# Side-chain swaps in a nanobody directed at a DUF7587 domain

The site on this target, a DUF7587 domain-containing protein from Pleosporales, posed a mixed chemical problem. Aromatic and aliphatic side chains lay among loops rich in polar groups, so a binder had to cover nonpolar surface while compensating any polar atoms it removed from water. All structures and binding changes described here were computed from modelled interfaces, and none was measured.

Target sequence: MSTLSSPRAAQYHQPTTHPQSTPSDPSVHPSSIPPFVYRVHRARSQTAYDFSTGFRAKNQTTIINQLSHLSRFGLAHLNQQTNISSPFISVYRSQVHAEEVARYFARLYDEDTWVVTIDTNHLSRGPVFWAGNLLEGQEMTASQTWLHEGEYLCLYRISPQAIRDQTRVVRKEARSYGVIGGRC

Starting nanobody: QVQLVESGGGLVQPGGSLRLSCAASGFTISNYATTWVRQAPGKGPEWIATIFAEGQTFYDDSTKGRFTISRDNAKNTLYLQMTSLKPEDTALYYCAKTQYVVLGLKSFALDYRGPGTQVTVSS

Backbone model:
Amino acid sequence: MSTLSSPRAAQYHQPTTHPQSTPSDPSVHPSSIPPFVYRVHRARSQTAYDFSTGFRAKNQTTIINQLSHLSRFGLAHLNQQTNISSPFISVYRSQVHAEEVARYFARLYDEDTWVVTIDTNHLSRGPVFWAGNLLEGQEMTASQTWLHEGEYLCLYRISPQAIRDQTRVVRKEARSYGVIGGRC
Amino acid sequence: QVQLVESGGGLVQPGGSLRLSCAASGFTISNYATTWVRQAPGKGPEWIATIFAEGQTFYDDSTKGRFTISRDNAKNTLYLQMTSLKPEDTALYYCAKTQYVVLGLKSFALDYRGPGTQVTVSS
């Protein structure tokens, strides 16, 4: 292997879901993660969340220490294969996009979702992987391209010290309520 | 002031072993990702291995099993143990401090790097 990086993946020059061409500023390169990233969280996801312990991926034991391991488990994670315990935790570089994904997940899974703000200066210093690199060469629908835009994978856990804020994204326009015993 | 100084390079025969050191100052290595990179003449930089703040190690496939990254937190020093050296391992080896490593990209950003130490594998 002769370089640190793989082939450029998800490089935009004519995006179908993005209104304009790729930025020319080096600071927007995928390797330049912004000071904050955003986790879209729902209670029933594989990833556990607790205010005192932070985020923990379901799989804490599989060793990911080579690029070939990353492709296998990373693609399984991004393809949402529920038969595989994922060692990864998805985060997004764009707050606006994370809020859109949270609204989408709230409708898809019929549950409340949260957007959790994570300070990248206080991550556990674990590896971070760009989803675009893993998805290079994969056939993707426009919906999948949108879902994985600006997505990064953290390995195993996100420290509670990195958590700065969380905002509940309530399902908008709940369908008609039935009378539910005891609920306020 | 962040500073990284590599040492331990030199001339070694094929099949030989070498241990590189990277003395860090201006930051605590156990709080950051620290990385070994090499560059041969006329080639782009090659990522070799990273040790993360929590101690996880991650290796390029081509050197896994021959090279081992480690650190001594008390000495604030990063190491690369190289064994079974081959002529194609000849390069300038340098260490770098990063907040994180976004692996698999053709280009990568490193916060700080040292000047490097030359390793030459030749009979």
């Amino acid at each position: 292997m002769s370089t640190l990086s793989s082939p450029r993946a998800a490089q935009y020059h004519q995006p179908t879901t993005h209104p304009q061409s790729t930025p020319s500023d080096p600071s927007v390169h995928p390797s330049s993660i912004p000071p904050f990233v955003y986790r879209v969280h729902r209670a029933r996801s594989q990833t556990a969340y607790d205010f005192s312990t932070g985020f923990r991926a379901k799989n804490q034991t599989t060793i990911i220490n080579q690029l070939s391991h990353l492709s296998r488990f990373g693609l399984a994670h991004l393809n949402q294969q529920t038969n595989i315990s994922s060692p990864f935790i998805s985060v997004y570089r764009s707050q606006v996009h994370a809020e859109e994904v949270a609204r989408y997940f709230a409708r898809l899974y019929d549950e409340d979702t949260w957007v959790v703000t994570i300070d990248t200066n206080h991550l556990s210093r674990g590896p971070v992987f760009w989803a675009g690199n893993l998805l290079e060469g994969q056939e993707m629908t426009a919906s999948q391209t949108w879902l994985h835009e600006g997505e990064y994978l953290c390995l195993y856990r996100i420290s509670p010290q990195a958590i700065r804020d969380q905002t509940r994204v309530v399902r908008k326009e709940a369908r008609s309520y039935g009378v539910i015993g005891g609920r306020c | 002031q962040v500073q990284l100084v590599e040492s331990g390079g030199g001339l070694v025969q094929p099949g030989g072993s070498l241990r590189l050191s990277c003395a860090a100052s201006g930051f605590t290595i156990s709080n950051y990702a620290t990385t070994w990179v090499r560059q041969a003449p006329g080639k782009g930089p090659e990522w070799i291995a990273t040790i993360f703040a929590e101690g996880q190690t991650f290796y390029d496939d081509s050197t896994k099993g021959r090279f081992t990254i480690s650190r001594d937190n008390a000495k604030n020093t990063l190491y690369l143990q190289m064994t079974s050296l081959k002529p194609e391992d000849t390069a300038l080896y340098y260490c770098a401090k990063t907040q994180y490593v976004v692996l698999g990209l053709k280009s990568f950003a490193l916060d700080y790097r040292g000047p490097g130490t030359q390793v030459t594998v030749s009979s």

Residues were numbered sequentially along each chain, without an antibody numbering scheme. In the starting model, the binder's CDR2 lay against target segments I64–Q66 and S124–P127, while its CDR3 reached target P30, S31, I33, F129, W130 and N133. Each trial was built on and compared with the best design so far, termed the template.

## Trial 1: F52N

The predicted consequence of F52N for complex formation was a loss. In the template, this CDR2 phenylalanine rested against target R125, G126 and P127, whereas the variant could not be placed reliably. A flat ring suits the surface offered by glycine and proline, and a small amide probably covered it poorly. The template was unchanged.

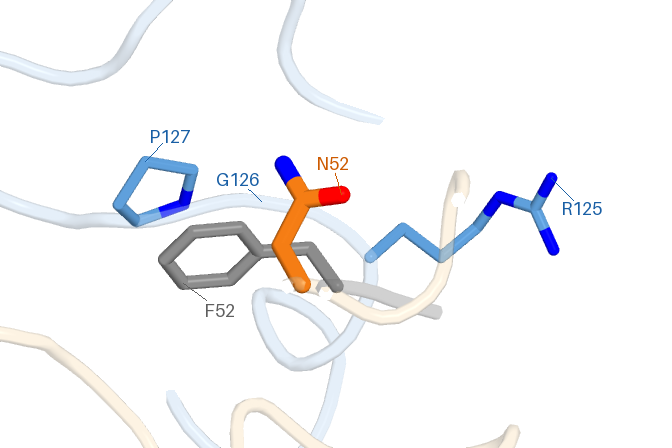
F52N beside target R125, G126 and P127, with the old side chain in gray, the new one in orange and target residues in blue. Here and below, any dashes link polar atoms that lie close in one sampled model; only those that persist from model to model count as bonds in the text.

## Trial 2: F58L

Once F58L was introduced, the nanobody became a tighter binder in the model. The CDR2 leucine kept the phenylalanine's contacts with target I64, N65, Q66 and F129 and added L67. As the binder resettled, its Y59 formed a main-chain hydrogen bond with target L67, its D61 bonded to target S68, and its F52 reached target F129, although binder V102 left target W130. The smaller side chain may have let the binder sit closer along target I64–S68. F58L was carried forward.

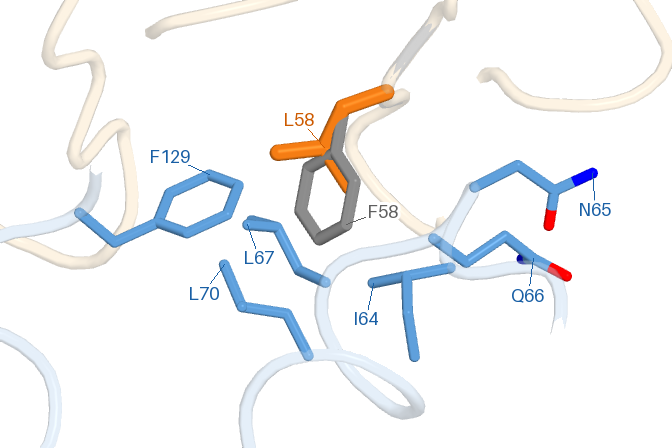
F58L with target I64–L67, L70 and F129, the old binder superimposed on the new pose.

## Trial 3: K106G

As for K106G, the nanobody was predicted to bind far worse. This CDR3 lysine had only grazed target N133 and E136, and the variant had no dependable pose. Such marginal contacts did not explain so large a loss. Glycine may have made the loop too flexible, or the swap may have removed a longer-range attraction to target E136. The lysine was retained.

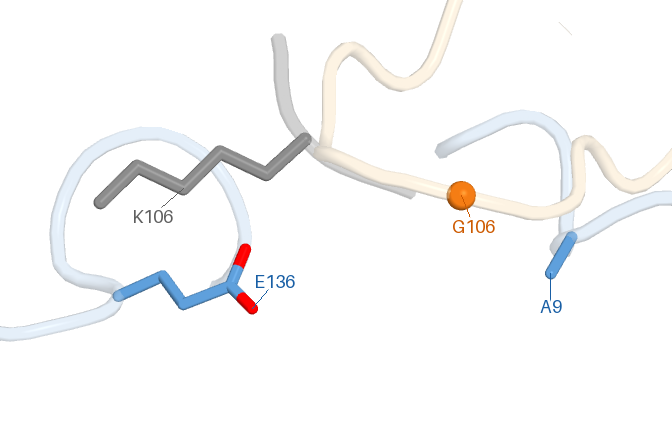
K106G with target A9 and E136, the variant superimposed on the earlier design's pose.

## Trial 4: E54N

E54N gave a better predicted binder. Both residues at this CDR2 position lay against target R125 and G126 and shared a main-chain hydrogen bond with R125. The glutamate's original salt bridge to target R157 was already absent from the template, so a shorter, neutral side chain may have been easier to accommodate. In the adjusted pose, binder L103 reached target L70, while binder F52 left target F129 and binder Q56 lost its hydrogen bond to the backbone of target I64. The template now carried F58L+E54N.

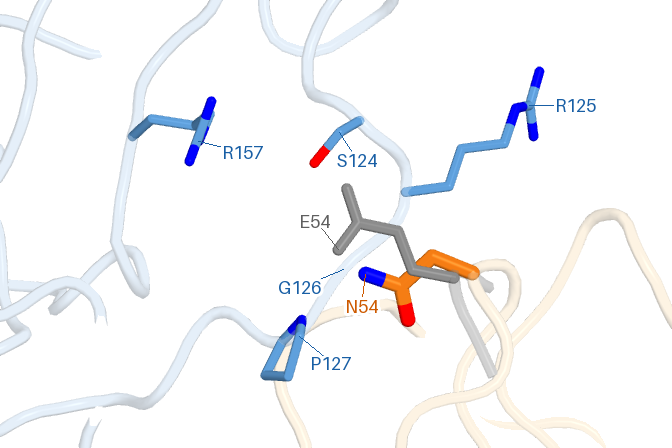
E54N with target S124–P127 and R157.

## Trial 5: A109K

A109K made no appreciable difference to predicted complex formation. Although the binder moved, lysine at this CDR3 position only brushed target S31, as alanine had. The added length and charge evidently found no partner, and the swap was not kept.

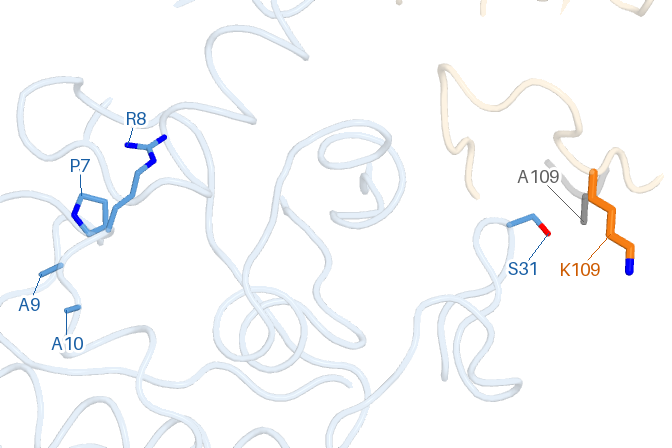
A109K with target P7–A10 and S31.

## Trial 6: N31D+L110F

With N31D+L110F in place, modelled binding was neither tighter nor weaker. In CDR1, binder N31 had made a backbone hydrogen bond to target R125, which the aspartate only skimmed. In CDR3, neither residue at position 110 engaged the target consistently. The pose changed and binder L103 left target L70. The separate effects of the swaps were unresolved, and neither was adopted.

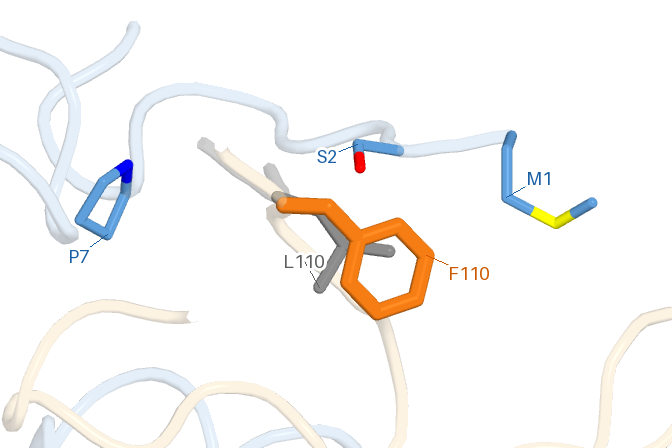
L110F with target M1, S2 and P7.

## Trial 7: V101W

As for V101W, the nanobody was expected to bind about as well as before. The CDR3 valine had made only glancing contact with target V128 and F129, whereas tryptophan spread across target I33, P34, V37, T120, L123, V128 and Y152. The binder repositioned and its L103 left target L70. The cost of fitting the indole may have offset the extra nonpolar contact, and the template kept valine.

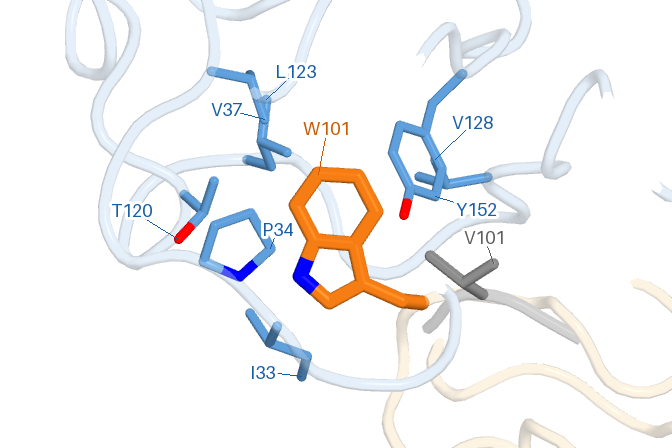
V101W with target I33, P34, V37, T120, L123, V128 and Y152.

## Trial 8: V101Q+A109I

V101Q+A109I produced essentially no change in computed binding. Within CDR3, glutamine at 101 remained at the fringe of target V128, while isoleucine at 109 exchanged a faint contact with target S31 for a firmer one with H29. Binder L103 again parted from target L70 as the pose altered. Neither swap was carried forward.

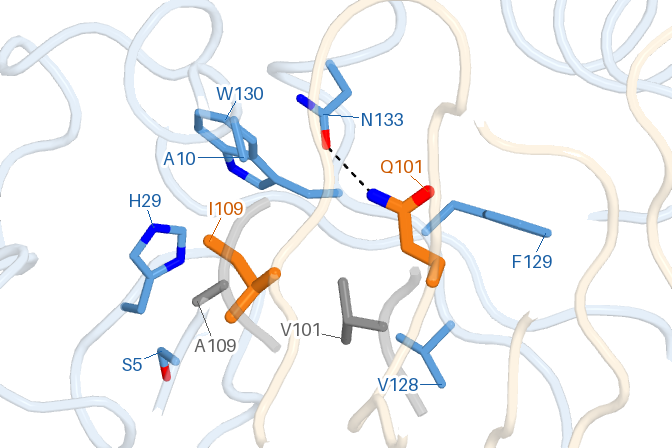
V101Q+A109I with target residues including H29, V128, F129, W130 and N133.

## Trial 9: T57W

For T57W, the computed effect on complex formation was a loss. Tryptophan at this CDR2 position engaged target I64 and N65 as tenuously as threonine had. The binder moved and its L103 left target L70, but that had also happened in neutral trials, so the contacts did not explain the result. Replacing a strand-favoring threonine with a bulky ring may have disturbed the local backbone. The swap was discarded.

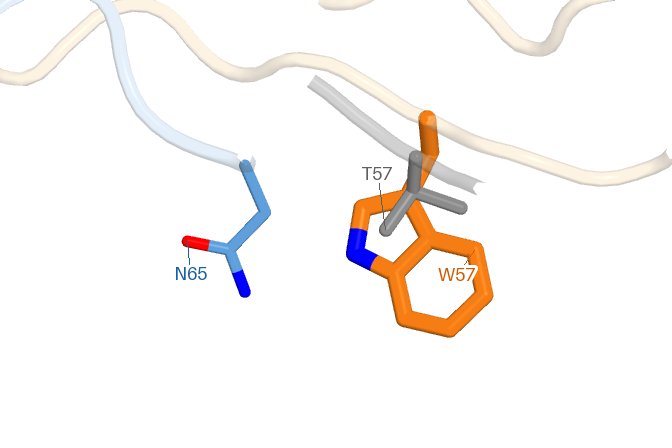
T57W with target N65.

## Trial 10: L105F

After L105F was introduced, predicted binding became neither stronger nor weaker. This CDR3 leucine had belonged to the starting interface but had no persistent target contact in the current template. Phenylalanine found none either, despite a change of pose, and the template stood.

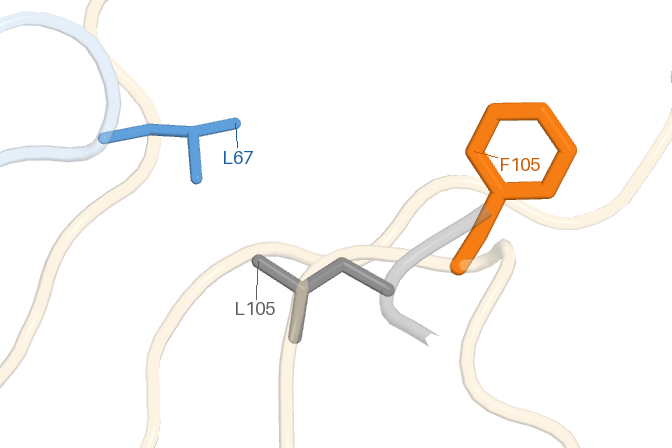
L105F with target L67.

## Trial 11: Y100L

In the case of Y100L, the modelled nanobody bound about as well as the template. Leucine at this CDR3 position lay against target I33 and V128, just as tyrosine had, which suggested that the contact required neither the ring nor its hydroxyl. Tyrosine was kept.

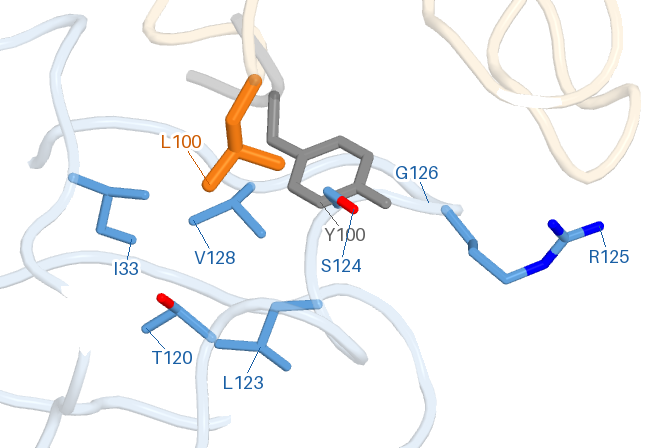
Y100L with target I33, T120, L123–G126 and V128.

## Trial 12: N54L

N54L yielded a worse predicted binder. Leucine still met target R125, but this CDR2 position lost its main-chain hydrogen bond to that residue and its contact with target G126. Binder L103 also left target L70 in the altered pose. Because glutamate and asparagine had both supported the hydrogen bond, the branched, nonpolar leucine probably changed how the loop sat. Asparagine remained in the template.

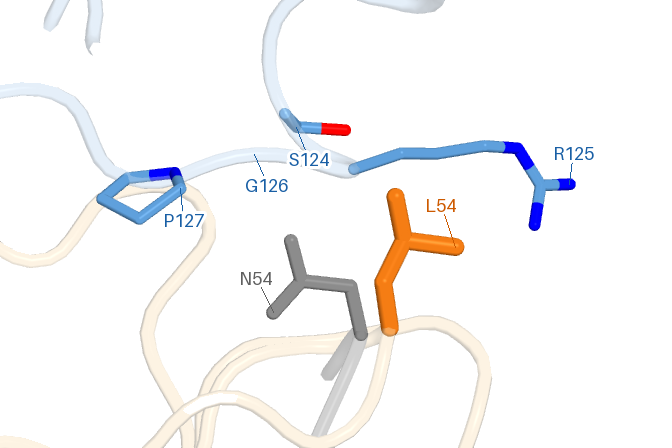
N54L with target S124–P127.

## Trial 13: V101N+G104A

Once V101N+G104A was introduced, the nanobody was predicted to bind more tightly. In place of the loosely engaged CDR3 valine, N101 lay against target R125, hydrogen-bonded to its backbone and paired main chain to main chain with target V128. At binder position 104, alanine replaced glycine's backbone hydrogen bond to target N133 with contacts to target S31 and W130.

In the new pose, binder S30 made a backbone hydrogen bond to target R125, binder F52 regained target F129 and binder V102 met target V128, while binder L103 left target L70. The amide may have satisfied exposed target backbone, and the methyl group may have steadied the loop, but neither swap was tested alone. Both entered the template.

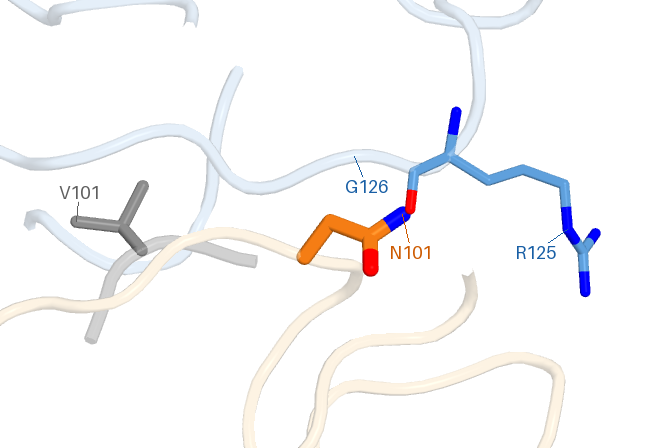
V101N with target R125 and G126, the old binder superimposed on the new pose.

## Trial 14: Y100S

Y100S had no clear consequence for modelled complex formation. In the new template, this CDR3 tyrosine had no lasting target contact. Serine formed a hydrogen bond to the backbone of target S31, but binder N101 lost its main-chain bond with target V128. These changes may have cancelled, and the swap was not adopted.

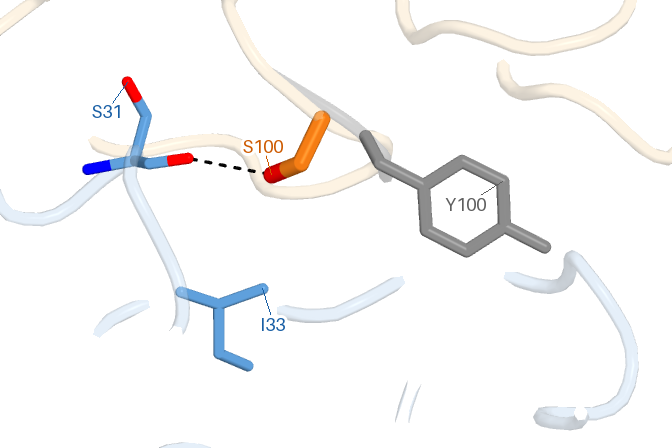
Y100S with target S31 and I33, the old binder superimposed on the new pose.

## Trial 15: Q99A

As for Q99A, predicted binding ended up much as before. The CDR3 glutamine had rested against target S32, whereas alanine only just reached target S31. The glutamine's contact therefore appeared to contribute little. The template was unchanged.

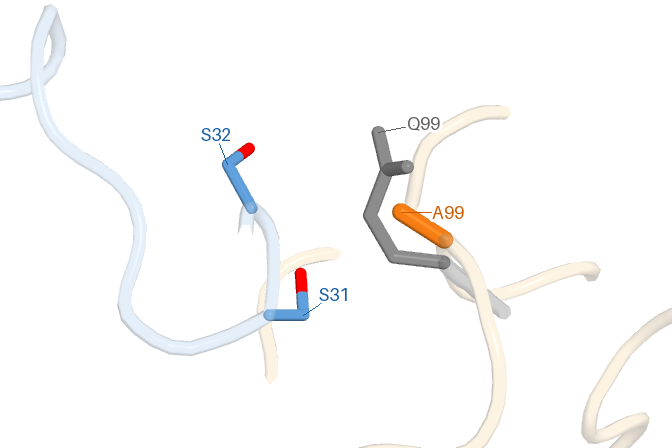
Q99A with target S31 and S32.

## E54N+F58L+V101N+G104A

The best design overall carried E54N+F58L+V101N+G104A. It was predicted to bind far better than the starting nanobody, and its interface was modelled with confidence.

Final nanobody: QVQLVESGGGLVQPGGSLRLSCAASGFTISNYATTWVRQAPGKGPEWIATIFANGQTLYDDSTKGRFTISRDNAKNTLYLQMTSLKPEDTALYYCAKTQYNVLALKSFALDYRGPGTQVTVSS

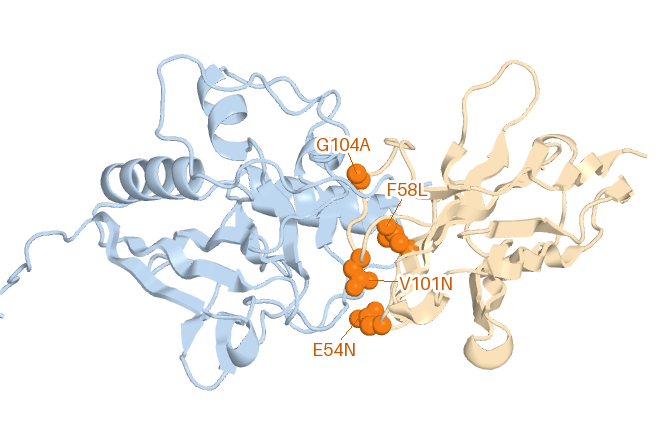
The whole final complex, with the target in pale blue, the binder in pale orange and side chains differing from the start as orange spheres.

## What the predictions favored

In CDR2, the predictions favored an aromatic ring at binder position 52 against target P127 and F129, a short neutral amide at 54 beside target R125 and G126, and leucine over phenylalanine at 58 against target I64–Q66. Binder Y59 and framework D61 hydrogen-bonded along target N65–S68, although neither was varied.

In CDR3, they favored asparagine at 101 together with alanine at 104, pairing hydrogen bonds to the backbone of target R125 and V128 with a small nonpolar contact at target S31 and W130. Binder V102, L103 and L105 supplied aliphatic contacts around them, and lysine was strongly preferred to glycine at 106.

The swaps to avoid in the binder were asparagine at 52, leucine at 54, tryptophan at 57 and especially glycine at 106. Those tried at 31, 99, 100, 105, 109 and 110 brought no predicted benefit, nor did tryptophan at 101 despite its broad contact. Overall, the models favored compact side chains that let the binder hydrogen-bond to the target's backbone while keeping its nonpolar surface covered.